# Substitutions in a minibinder against ribosomal protein uS8c

The target was uS8c, a protein of the small ribosomal subunit from Ostreococcus tauri. Its site consisted mostly of loops, with exposed hydrophobic side chains bordered by charged residues from helices and strands.

Target sequence: MVNDTISDMLTRLRNAYLADKEQTSLKATRVVKDIAQVLVQEGFLGPIEQEENGFFTVNLKRGVKQFERVSTPGVRVYANHKQLQPVLNGMGVAVISTSQGIMTDRKARALGIGGEVLCKIW

Starting binder, 67 residues: IDEELRFFREQNPDMSPAEFLKGLRGLLEINIERMKREGELTPEGLRELVEVHERVFRRFAELKAAQ

Co-folded model of the target and the binder:
């Protein structure tokens, strides 16, 4: 059993891209769904498909894909808006858990808020 | 750039610069589409994005050659 559902999500995505798959299943938790939706909105993932049996299917996009887990249950990582560094000079994103929801580093910086840095994607 | 590439290279030790370039083009496309959606696709914005893309590739190739 994986105690870090975000790490499980990122591992599933990484493995699917390495295997050149067109889609993969992710555990249907609230946090995983929120992260996936942010990544769809940003263009790193394709459309989310129907949820079944506690999992949902996401379509994948081609390209270089890096999925880095930043904050973990054992070592939490927080940043204020001034501490948020662009990922790969702005070509990637960091996914931030804020008081206003899960969003990109770009949006959090624009709102002047910080939060827990969940992962970095590029 | 170097930090991101260090982590990537640890996960992908055998990736060639040619393979990396192919994948990096996908990332470029993602960013171009984002700029289109946000109404930010200007000639100057595109030029800057391409320059970052080229810098990332050059740095990857430099680090690979030093191995």

Binder helix 1 initially set F7 against target Q66 and E68, and F8 against target V64, Q66 and W122. Helix 2 placed L27 among target F44, M91 and W122, while helix 3 covered target L88, N89 and M91. All structures came from modelling, and their binding effects were computed rather than measured.

## Round 1: F20Y+L24V+I30E

With F20Y+L24V+I30E, the binder was predicted to rank far below the start. In helix 2, F20 had rested on target V64 and W122, I30 had covered target G43 and F44, and L24 was peripheral. The variant could not be placed reliably, but adding a hydroxyl and a charge at nonpolar contacts was plausibly costly.

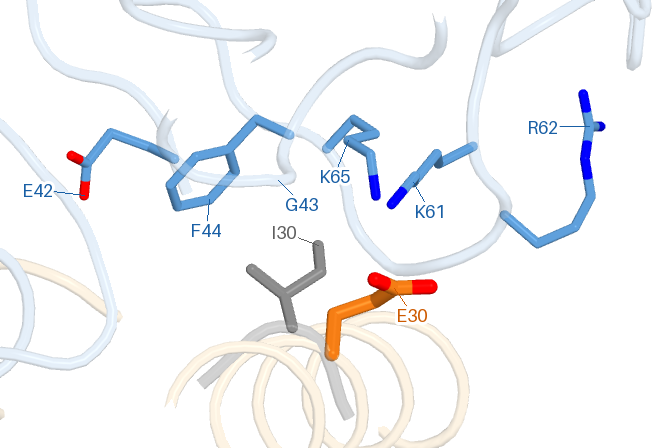
I30E laid onto the earlier pose near target G43 and F44, with the old side chain gray, the new orange and target residues blue. The close-ups each come from a single predicted structure, whose polar contacts are dashed; the discussion ignores those that don't recur across predictions.

## Round 2: G23M+N31L+R37H

G23M+N31L+R37H made the binder much less potent than the start in the prediction. The original helix 2 residues had hydrogen-bonded to the target backbone at V64, M91 and Q41, respectively. Leucine cannot replace a side-chain hydrogen bond, though without a trustworthy pose the cause stayed open.

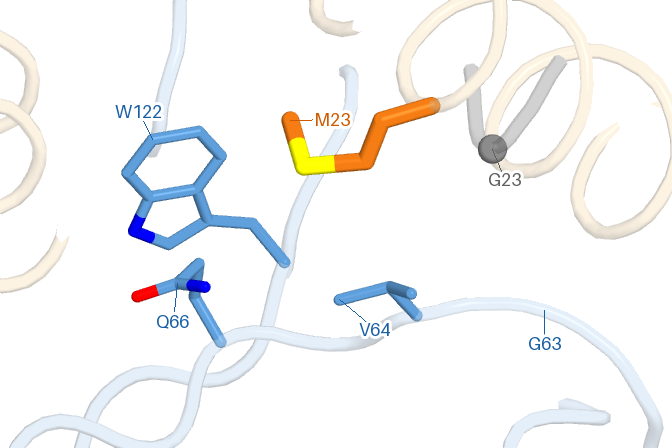
G23M near target G63, V64 and W122.

## Round 3: I30W+R37Y+V52N

Judged against the start, the modelled hold of I30W+R37Y+V52N was looser. Binder W30 kept the old packing and added a hydrogen bond to the backbone of target E42. However, Y37 let go of target Q41, and N52 in helix 3 left target N89. Those losses may have outweighed the gain.

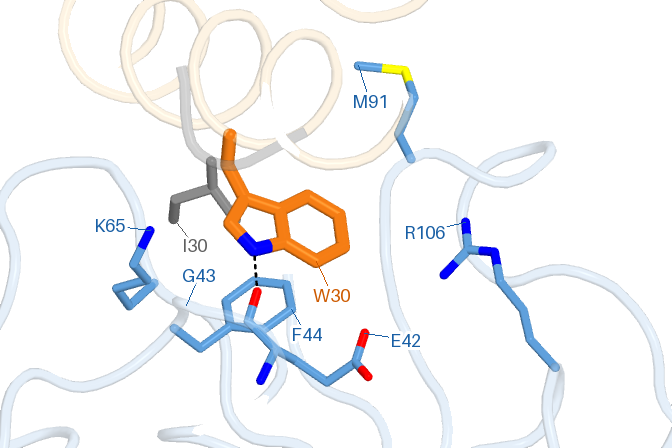
I30W beside target E42, G43 and F44.

## Round 4: I1M+E48R+R55Q

The I1M+E48R+R55Q variant was expected to bind more tightly than the start, and became the best design so far. N-terminal M1 still lay against target N89, Q55 only grazed it, and R48 in helix 3 made no lasting contact. Elsewhere, binder E4 traded target L88 for a salt bridge to target K120, while L5 took up the leucine contact. That rearrangement may have helped, but no single substitution could be credited.

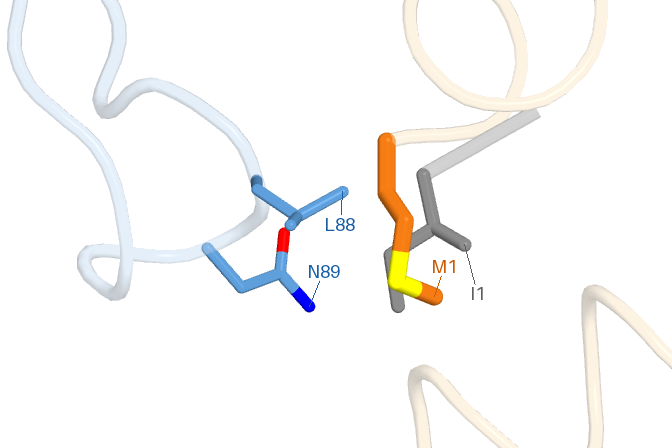
I1M beside target L88 and N89.

## Round 5: L5V+F20A+R37V

With L5V+F20A+R37V, predicted binding fell far below the best design so far. Each shorter side chain lost its partners: position 5 left target L88 and W122, position 20 left target W122, and position 37 left target Q41. They probably lacked the reach, and new polar contacts elsewhere did not compensate.

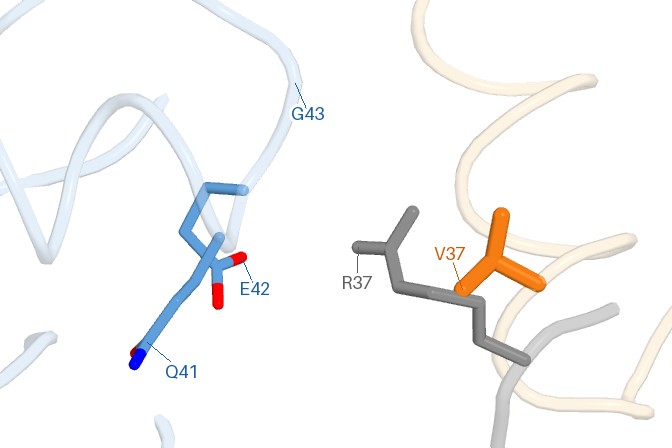
R37V near target Q41, E42 and G43.

## Round 6: F8Y+N12H+N31V

F8Y+N12H+N31V left predicted potency about level with the best design so far and was not kept. Binder Y8 still covered target Q66 and W122, and loop residue H12 made no persistent contact. V31 stayed against target M91 without the hydrogen bond, suggesting that this bond was dispensable or offset by new packing elsewhere.

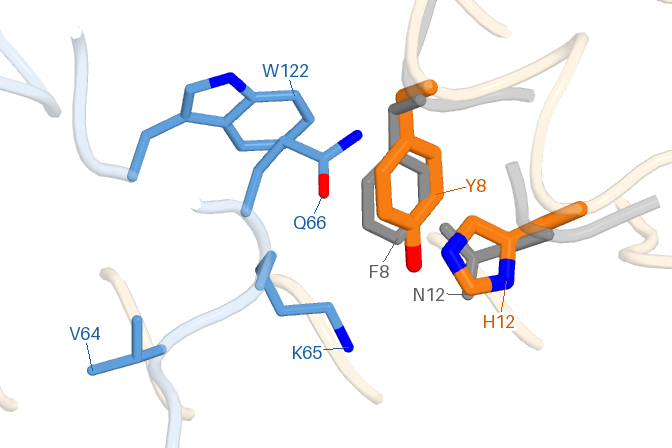
F8Y and N12H near target K65, Q66 and W122.

## Round 7: R34E+R37Y+V56Y

Against the best design so far, the computed grip of R34E+R37Y+V56Y was far looser. Binder R34 had lain along target R106, so reversing its charge might have relieved repulsion, but target E42 was also nearby. The tyrosines replaced a hydrogen-bond donor to target Q41 and a compact contact with target L88. No dependable pose emerged to separate these effects.

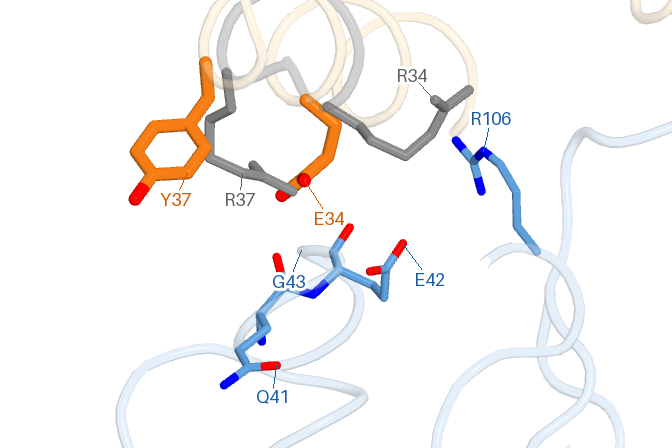
R34E and R37Y laid onto the earlier pose near target Q41, E42 and R106.

## Round 8: R9I+L28A+H53K

The R9I+L28A+H53K variant was predicted to bind more tightly than the best design so far and was carried forward. Binder I9 stayed off the target, A28 skimmed target M91, and K53 leaned on that methionine as histidine had. Binder L49 joined in there, while F8 packing and the G23 hydrogen bond to target V64 disappeared. These contacts did not clearly explain the gain.

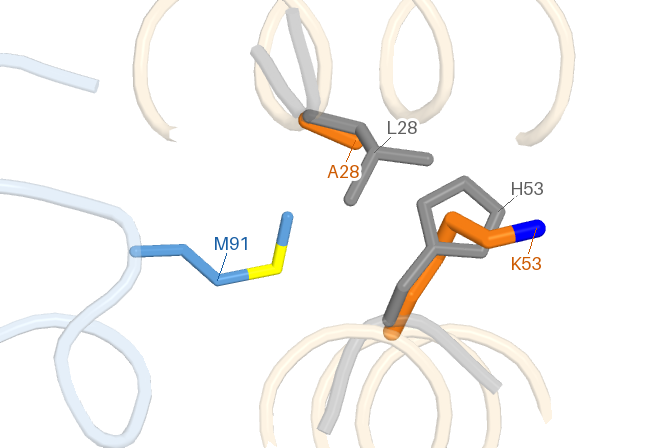
H53K and L28A around target M91.

## Round 9: F7D+L27F+R34M

With F7D+L27F+R34M, the binder ranked far below the best design so far in predicted binding. Its placement was uncertain. Phenylalanine may have overfilled the space L27 occupied among target F44, M91 and W122, or D7 may have been repelled by target E68. M34 also removed a charge from helix 2.

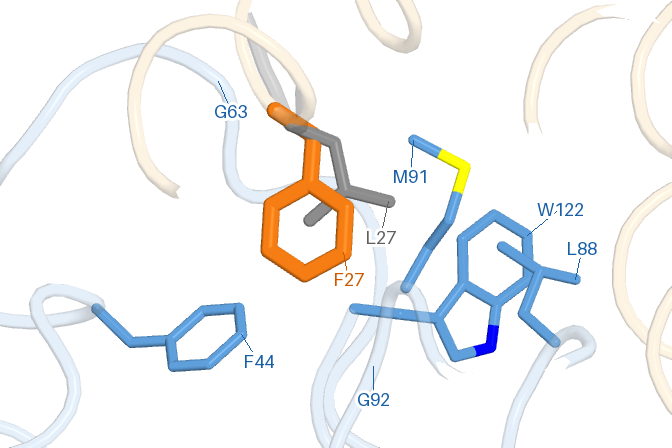
L27F laid onto the earlier pose among target F44, M91 and W122.

## Round 10: I30W+N31R+K53Y

I30W+N31R+K53Y sharply lowered expected potency relative to the best design so far. Binder W30 and R31 found backbone hydrogen bonds at target R62 and G90, respectively. Yet positions 31, 49 and 53 all stopped packing against target M91, and uncovering that hydrophobic side chain probably cost more than the bonds returned.

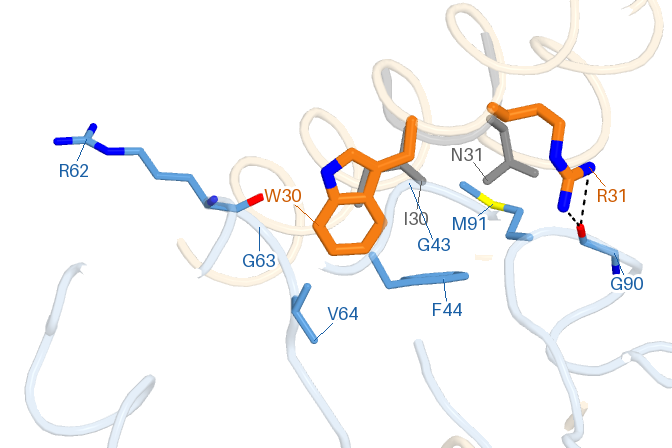
I30W and N31R near target F44, R62, G90 and M91.

## Round 11: M1Q+R37K+E38I

Compared with the best design so far, M1Q+R37K+E38I had a looser modelled hold. Binder Q1 swapped packing for a hydrogen bond at target N89, and K37 preserved the bond to target Q41. I38 escaped the like charge of target E42 but surrendered a salt bridge to target R106, perhaps a poor exchange.

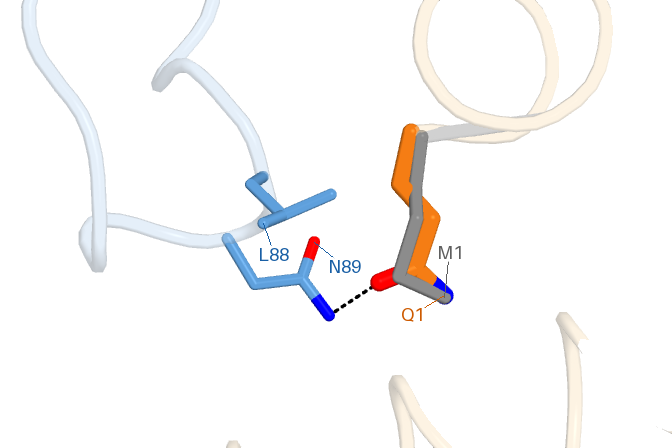
M1Q beside target L88 and N89.

## Round 12: E4L+G23N+V52Y

The E4L+G23N+V52Y variant was expected to bind less tightly than the best design so far. Binder L4 reached target L88 but gave up the salt bridge to target K120 and the contact with W122, a plausible source of the loss. N23 found no stable partner, and Y52 covered target N89 and M91 as valine had.

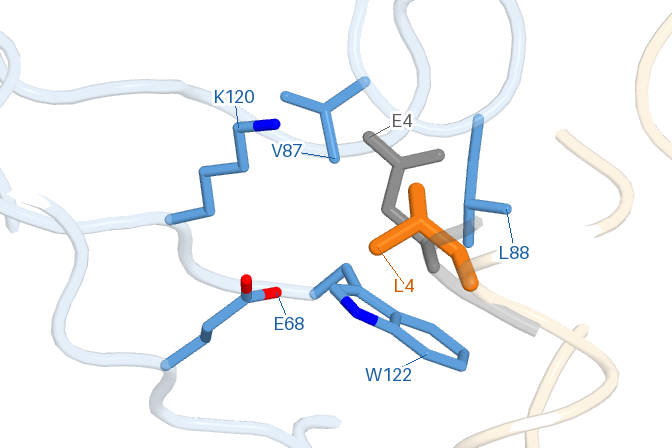
E4L near target L88, K120 and W122.

## Round 13: F7Q+G23I+V52T

With F7Q+G23I+V52T, the binder rose above the best design so far in predicted binding and replaced it. I23 supplied a branched hydrophobic side chain against target V64, where glycine had none. T52, similar in shape to valine, retained target N89 and M91, while Q7 largely withdrew from the interface. Binder R34 also gained a salt bridge to target E42, but losing variants had done that too, so the new packing seemed the likelier contributor.

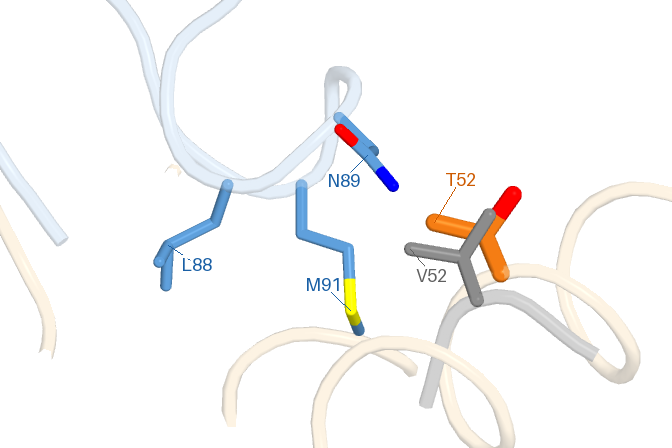
V52T beside target L88, N89 and M91.

## Round 14: F8Y+R34S+R37K

F8Y+R34S+R37K reduced computed potency relative to the best design so far. Binder Y8 kept the ring contacts with target Q66 and W122. S34 lost both the bridge to target E42 and the packing along target R106, and K37 this time missed the backbone of target Q41. Together with I23 leaving target V64, this pointed to helix 2.

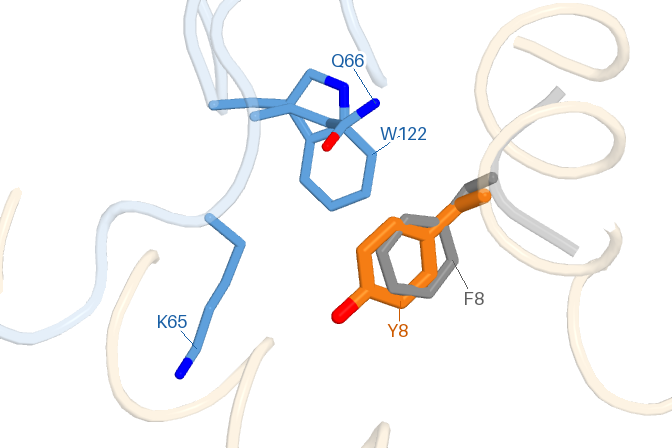
F8Y near target K65, Q66 and W122.

## Round 15: E3Y+E4W+I23F

Beside the best design so far, the predicted hold of E3Y+E4W+I23F was much looser. Replacing the glutamates removed like charges near target E68, but W4 could only lean on target K120, without a salt bridge. Binder F23 reached target W122 while F20 lost it, suggesting that the new ring displaced its neighbour.

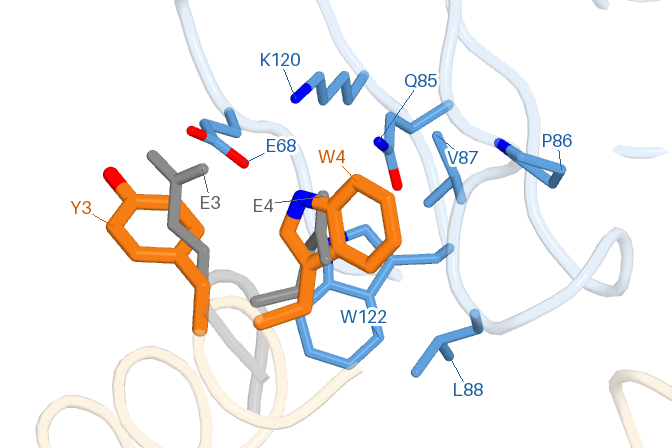
E4W and E3Y near target E68, K120 and W122.

## Round 16: E4A+A28F+N31R

The E4A+A28F+N31R variant was computed to bind far less tightly than the best design so far. Binder A4 lost the bridge to target K120, and F28 only brushed target M91 despite its bulk. R31 traded its hydrogen bond to that methionine's backbone for a salt bridge with target E42 and extra packing, apparently too little compensation.

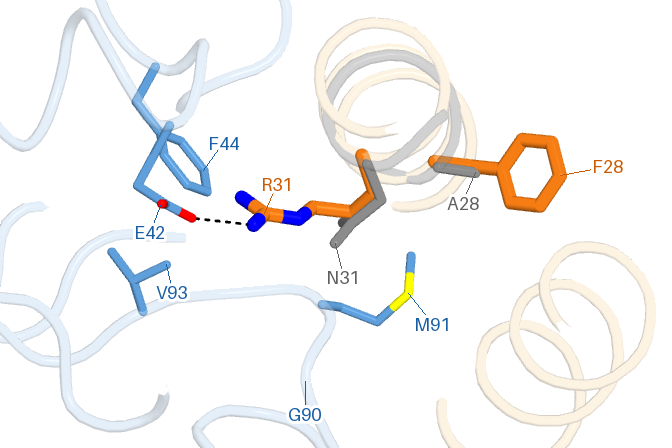
N31R and A28F near target E42, F44 and M91.

## Round 17: E4A+Q7Y+G26P

With E4A+Q7Y+G26P, expected binding ranked below the best design so far. The bridge to target K120 went again, and binder Y7 found no regular partner. P26 touched target G63, but proline may have distorted helix 2: I23 shifted from target V64 to K65, and R34 lost its bridge to target E42.

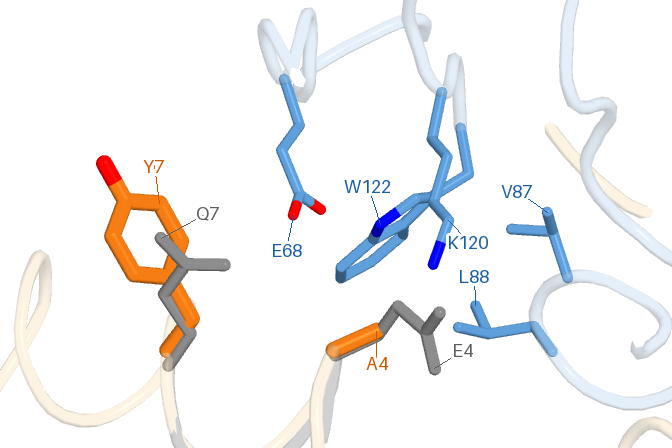
E4A and Q7Y near target E68, L88 and K120.

## Round 18: M1W+L49V+T52W

M1W+L49V+T52W was predicted to make the binder less potent than the best design so far. Both tryptophans kept the earlier packing and added hydrogen bonds to target N89, while V49 lost only a marginal contact with target M91. The contacts did not account for this result.

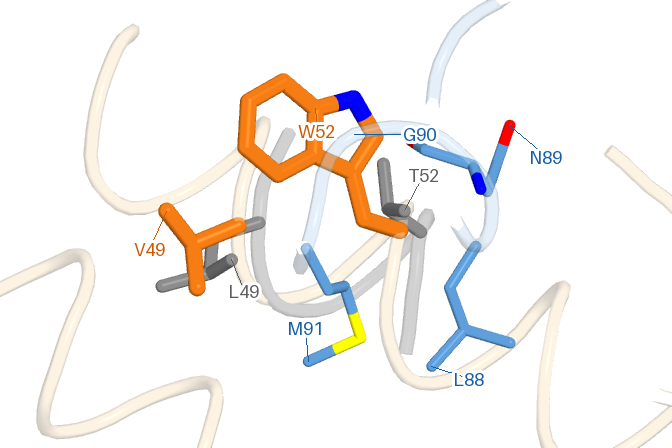
T52W and L49V beside target N89, G90 and M91.

## The final design and what the target wants

The best design overall came from round 13 and carried I1M+E48R+R55Q, R9I+L28A+H53K and F7Q+G23I+V52T. It was predicted to bind far better than the start, with a confidently modelled interface.

Final sequence: MDEELRQFIEQNPDMSPAEFLKILRGLAEINIERMKREGELTPEGLRRLVETKEQVFRRFAELKAAQ

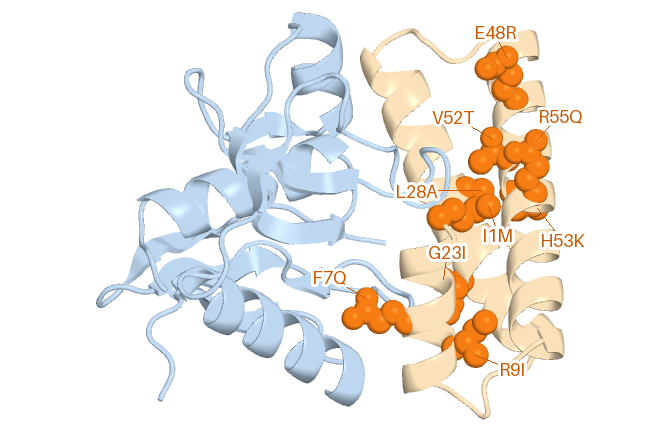
The final complex, with the target pale blue, the binder pale orange and side chains differing from the start as orange spheres.

Because substitutions always came in groups, preferences at single positions remained inferences. The predictions favored a hydrophobic centre: binder F8 and F20 on target W122, I23 on target V64, L27 among target F44, M91 and W122, and I30 over target G43 and F44. Binder M1, L5 and V56 covered target L88, while a compact T52 and K53 covered target M91.

Around that centre, they favored an acid at binder position 4 for target K120, arginine at 34 for target E42, arginine at 37 for the backbone of target Q41, and glutamate at 38 for target R106. Every variant replacing binder E4, R34 or R37 lost ground, whereas tyrosine at 8 and valine at 31 appeared tolerable.

The predictions argued against shortening binder L5 or F20, putting a charge at 30 or arginine at 31, and placing aromatic bulk at 23, 27, 30 or 52. They favored moderately sized side chains that preserved the existing packing and surrounding polar contacts.